A flat, strand-rich surface poses a double chemical problem for a helical binder: exposed nonpolar side chains need covering, while the polar and charged groups among them need partners if they are shut away from water. The site here is such a surface, with a few neighboring loops, on a fascin domain-containing protein from Cyanophyceae. Nothing below rests on an affinity experiment, and the structures and outcomes are all computed predictions.

Target sequence: MPGIKIALKADTGNYLSRCNNCIPGGAYPDSAFVHVTELAGSPWAHWEIEHLDNGKYILKADTGNYLSRCNNCIPGGAYPDSVFVHVTDAASTPAAQWEIERLDNGKYAFKANTGNYMSRCNNCISGGAYPDSVFVHVADAASTPAAQWEIIFLP

Starting minibinder, 93 residues: DEKLRKKIEKVKELAEELMRPYFENDEEFEEFLNSELTPEEVRRYIEKLIKRYKRKLKKAKKSGASKSEISLIKQQIVFLYIFLENALKILKQ

Structure prediction before any mutation:
């Protein structure tokens, strides 16, 4: 079932995006970064959100692959759980399935199957293409602006 | 004015794509679509749905519904908020 296209705006004002070959030694070619400043002309920052029958959400990138927690996928990364865009069948992959929580300030947190939250992570990858990568390390999204996202419907 | 009319059409398109399952029946949904879709109307209809789903959540918890059923209702409420906020943003520029 086709979903709706959205953008995810981080606390910096930049957008969550697929990033090809941005992590030397990373487990997969497509990782997640928070570097895109302009949505127009940036399909890698456009996500199709779909609601599964189990109540969770999956986020499909422009490649057709899904945003997923990835354990031990970055040698020397700051945390064991990073975020990649490698999963082809999200409905059968719990690590690619997200719960969305609405926070008191009207922003949204994305909870992975571990119970931790997806968050922008500054300077967490040596040699990464951009300073702001994405990890799933935050236990308390309400106190952590970097784990708080705006959800924007796209045309 | 024409700018407002275009914004209302955008909200109507989003609602047609996304919102039918949340309404009790097609008549209620069509009533929403055929309203003026002013910020006040959109807020009134969607907040009514949010209240309805919050009651459904409360009932499900009292009746001992499964974690999966409770989670589904919670995520439905989250989506109603996402829709409301984006629709109001579009209308208010």

Most of the starting interface comes from the binder's helix 4, from L72 to N86, which lies across the target's strands. From helix 1, L14 and L18 help cover target F153, and L18 also reaches target I4. Each trial makes a mutation in the binder and is compared with the baseline, meaning the best design so far.

Trial 1 is V78Y, and predicted binding is reduced. The valine, in helix 4, rests against target I100 and Y108. Tyrosine keeps I100 but trades Y108 for E101 and R102. Binder K10 picks up target P155, while binder Q75 loses its packing against target G55 and E99. A plausible reading is that the ring is too bulky here and disturbs the preceding helical turn.

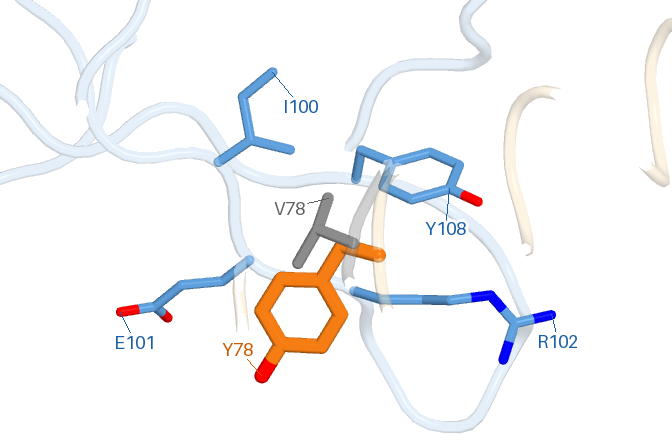
V78Y beside target I100, E101, R102 and Y108, with the old side chain in gray, the new one in orange and target residues in blue. These views use one predicted model apiece and draw its polar contacts as dashes; the text counts only contacts that most of the models share.

Trial 2, S68N, leaves predicted binding unchanged. This helix 4 serine only grazes target N54, and asparagine finds no lasting partner. Exchanging small polar residues at the rim seems to matter little.

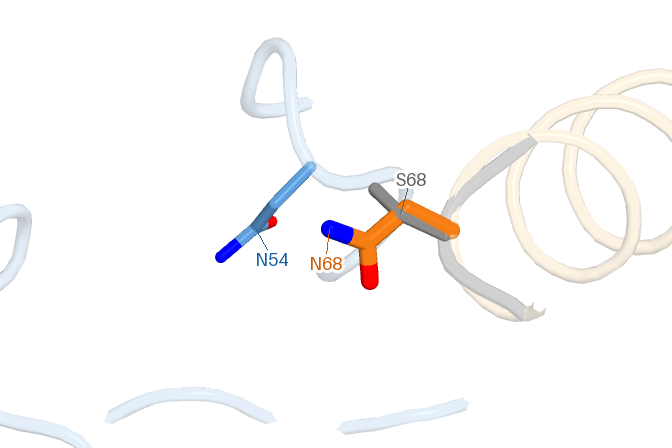
S68N with target N54.

In trial 3, V78F is predicted to bind much worse. Phenylalanine keeps the valine's contacts with target I100 and Y108 and adds Y57 and I151, which looks attractive locally. Binder S71 also gains a hydrogen bond to target H51. However, binder L18 leaves target I4, and binder Q75 loses both its contact with target G55 and its backbone hydrogen bond to target Y57. As with tyrosine, the ring appears to fit at its neighbors' expense.

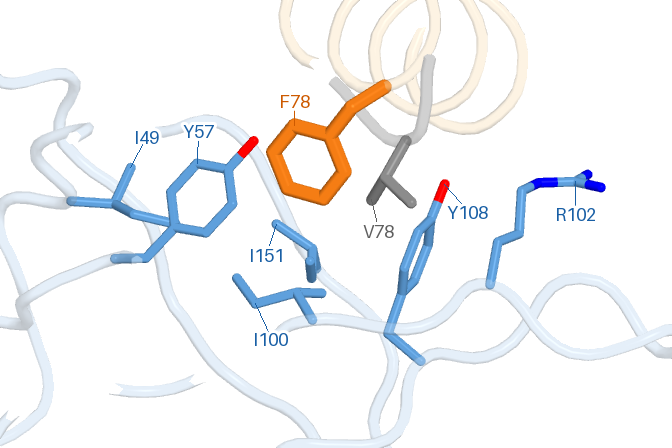
V78F among target I49, Y57, I100, R102, Y108 and I151.

Trial 4 tries Y81R, and the predicted effect is negative. The helix 4 tyrosine lies against target R102, and aromatic rings are generally good partners for arginine. The replacement still touches R102 but brings positive charges together, so repulsion and the missing ring may both contribute.

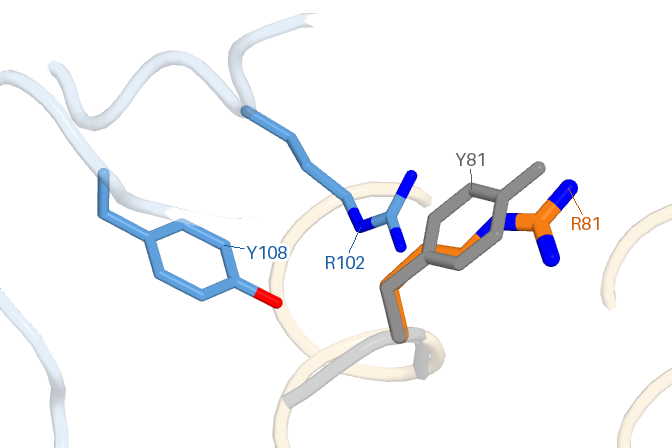
Y81R near target R102 and Y108.

With I82A in trial 5, predicted binding is reduced. Isoleucine sits in the middle of helix 4's binding face, against target Y108, I151 and F153. Alanine retains only the F153 packing, and binder L14 slips off that same residue. A new hydrogen bond from the binder backbone to target Y108 apparently cannot make up for leaving this hydrophobic patch underfilled.

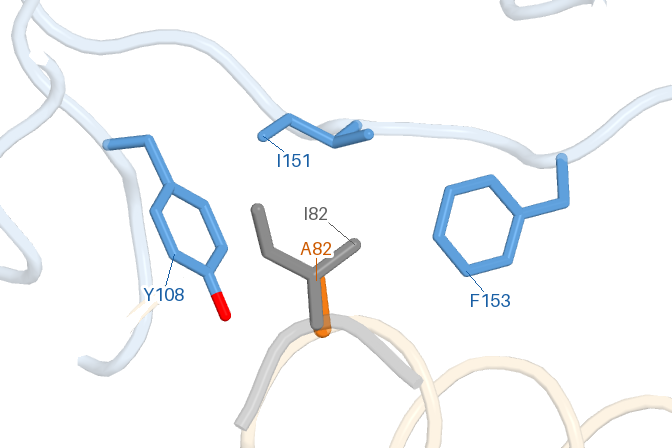
I82A facing target Y108, I151 and F153.

Trial 6, Q75L, has a strongly negative predicted effect. This helix 4 glutamine nestles against target G55, Y57 and E99. Its backbone hydrogen-bonds to Y57, and its side chain to the backbone of target I100. With leucine, the binder has no reliable modelled placement, so there are no new contacts to read. Leucine is similar in size but cannot satisfy a polar backbone group, which may be the cause.

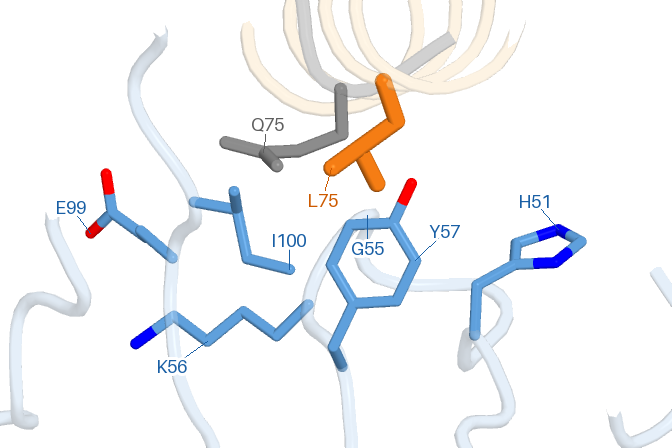
Q75L with target H51, G55, K56, Y57, E99 and I100.

Y81A, in trial 7, is predicted to bind worse. Alanine still touches target R102, and binder E85 gains packing against target Y108, but a methyl group offers far less surface than tyrosine. Since no charge is introduced this time, the two mutations at position 81 together suggest that the ring itself is useful.

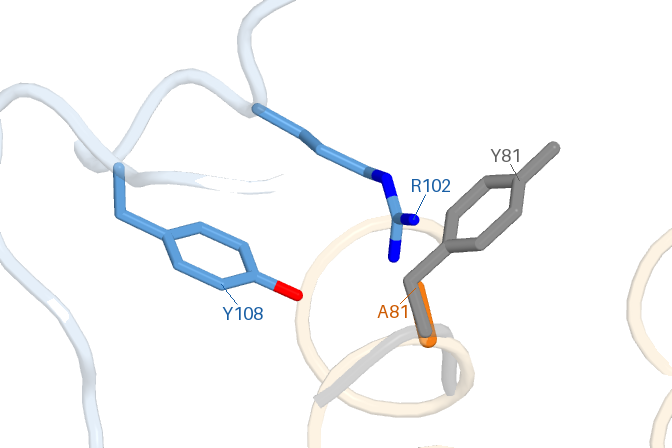
Y81A near target R102 and Y108.

Trial 8 is Q75I, for which predicted binding is greatly reduced. Again the complex cannot be modelled with confidence. Isoleucine branches closer to the backbone than leucine, but both lack the amide that reaches the backbone of target I100, pointing to missing polar chemistry more than to one awkward shape.

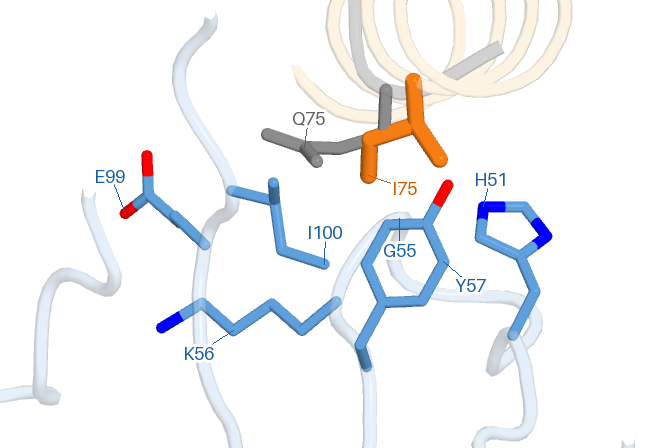
Q75I with target H51, G55, K56, Y57, E99 and I100.

In trial 9, N86Y, predicted binding is improved. The helix 4 asparagine touches target F153 and hydrogen-bonds to the backbone of target I151 and F153. Tyrosine gives up those bonds and lies against both I4 and F153 of the target. The surrounding interface shifts too: binder E17 meets target P2, binder Y22 hydrogen-bonds to target H51, and binder F79 packs against that histidine. Meanwhile, binder L14 and L18 leave target F153, and binder V78 leaves target Y108. The ring probably covers this nonpolar corner better, though the rearrangement may share the credit. N86Y joins the baseline.

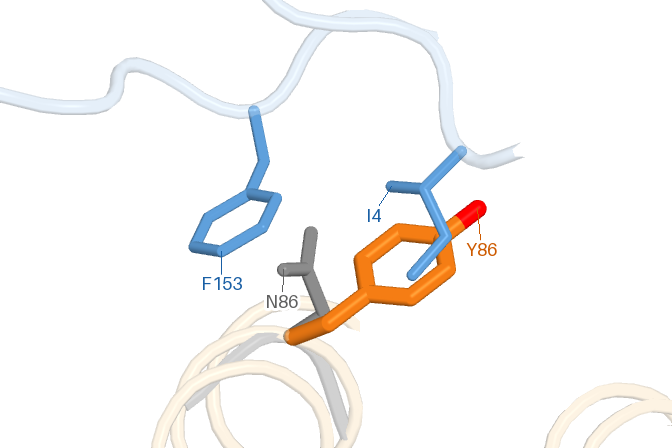
N86Y with target I4 and F153, the old binder superimposed on the new pose.

Trial 10 makes E47N, and the predicted effect is neutral. Neither residue at this helix 3 position keeps any contact with the target, so removing the charge has no evident consequence for the interface.

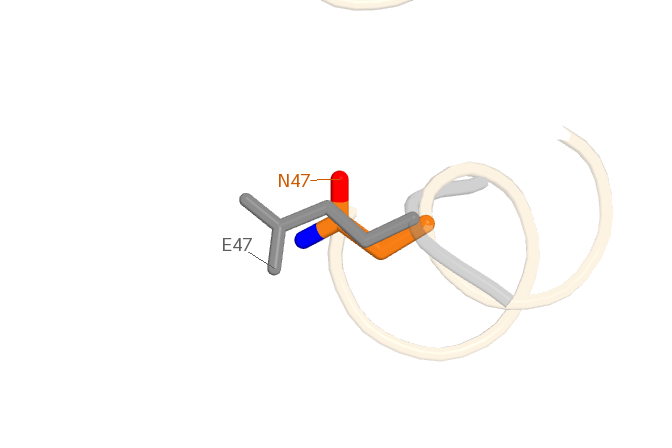
E47N, with no target residue close enough to be drawn.

Trial 11, Q75H, is predicted to bind far worse. Histidine keeps the packing against target G55 and E99 and the binder backbone's hydrogen bond to target Y57. Its side chain, though, bonds to the backbone of target G55 instead of I100 and no longer packs against Y57. Binder S71 loses its hydrogen bond to target E99, while binder K89 gains contact with target F153. Polarity alone seems insufficient without glutamine's reach and geometry.

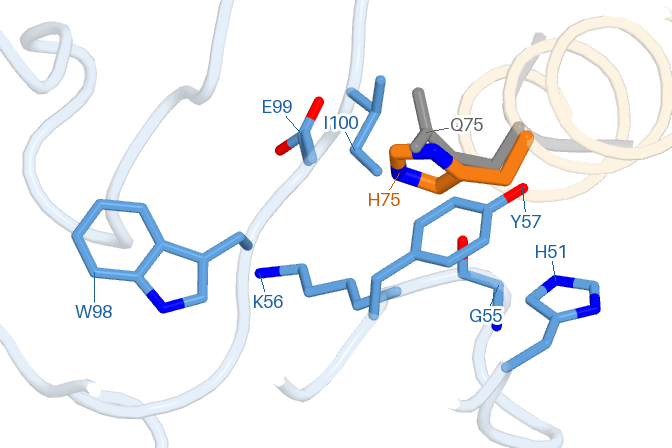
Q75H with target H51, G55, K56, Y57, W98, E99 and I100.

For Q75T in trial 12, the predicted effect is strongly negative. The shorter threonine also bonds to the backbone of target G55 instead of I100. The binder backbone still bonds to target Y57, but packing against Y57 and E99 is gone. Binder V78 gains target E101, and binder Y22 loses its hydrogen bond to target H51. None of these replacements for Q75 shows the bond to I100, making its loss the likeliest common explanation.

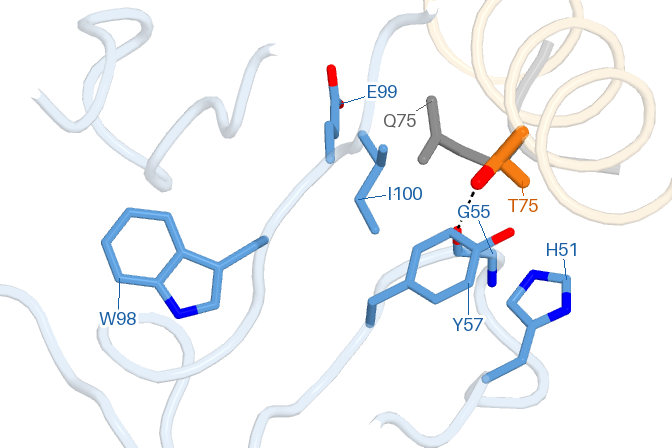
Q75T with target H51, G55, Y57, W98, E99 and I100.

Predicted binding is unchanged by E17N in trial 13. The helix 1 glutamate leans on target P2, whereas asparagine has no persistent contact. This peripheral touch on a loop appears to be worth little.

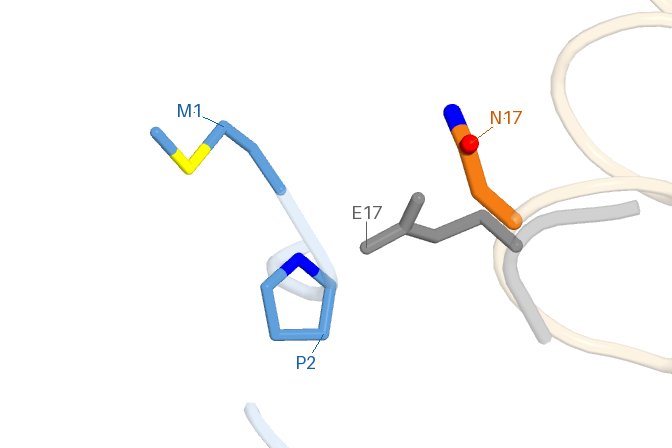
E17N near target M1 and P2.

Trial 14, Y22F, leaves predicted binding about the same. Removing the hydroxyl from this helix 1 residue removes its hydrogen bond to target H51, which phenylalanine merely brushes. Water may readily substitute for that bond.

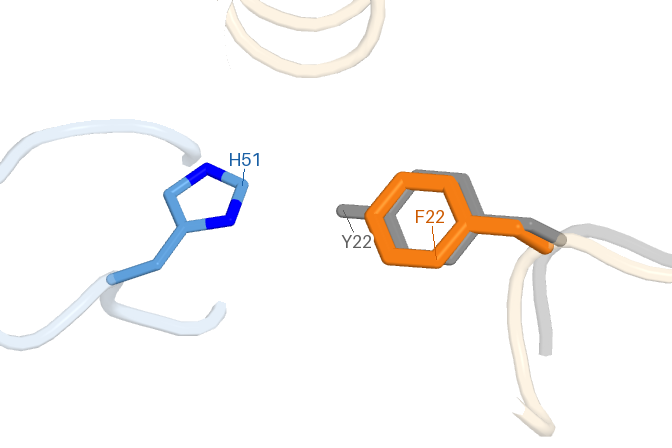
Y22F beside target H51.

Trial 15 is V78P, and the predicted effect is positive. Proline rests on target I100, just as valine does in the baseline. The gains are elsewhere: binder Y22 packs against target H51, binder L72 meets target N54, and the backbone of binder Q75 hydrogen-bonds to target H51. Proline usually strains a helix because it lacks a backbone NH. Here it may let helix 4 bend slightly and seat better, while staying compact where aromatic rings fared poorly, although the contacts do not establish this. V78P is kept.

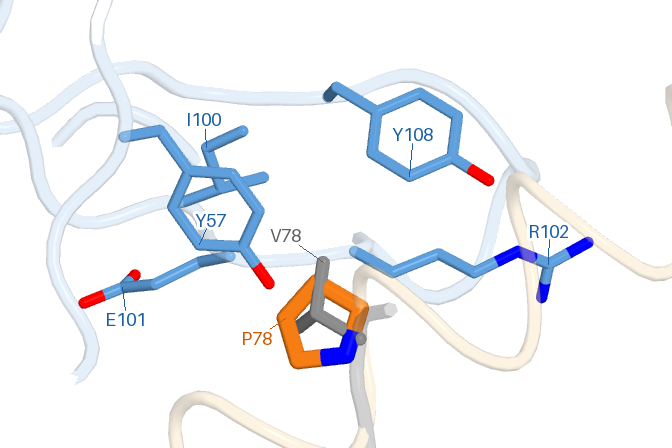
V78P among target Y57, I100, E101, R102 and Y108.

The best design overall is V78P/N86Y, which is predicted to bind far better than the start and has a confidently modelled interface.

Final sequence: DEKLRKKIEKVKELAEELMRPYFENDEEFEEFLNSELTPEEVRRYIEKLIKRYKRKLKKAKKSGASKSEISLIKQQIPFLYIFLEYALKILKQ

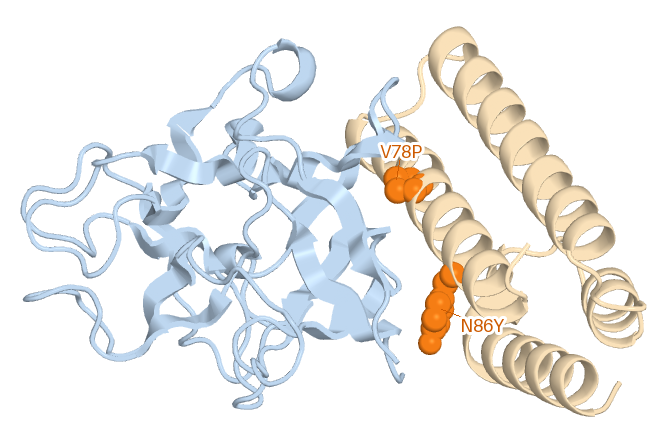
The whole final complex, with the target in pale blue, the binder in pale orange and the side chains that differ from the start as orange spheres.

For this target, the predictions favor an interface carried by the binder's helix 4. Keep glutamine at 75 to reach the backbone of target I100, and a compact residue at 78, where proline does best in the N86Y background. Use an aromatic ring at 81 against target R102, a substantial hydrophobic side chain at 82 for target Y108, I151 and F153, and tyrosine at 86 across target I4 and F153. Binder F79, against target I4, H51 and Y57, and binder E85, which forms a salt bridge with target R102, also belong to the modelled interface but are untested by mutation.

The predictions argue against replacing Q75, placing aromatic bulk at 78, shrinking 81 or 82 to alanine, or setting a positive charge at 81 beside target R102. Binder positions 17, 22, 47 and 68 tolerate the mutations tried, with no predicted gain.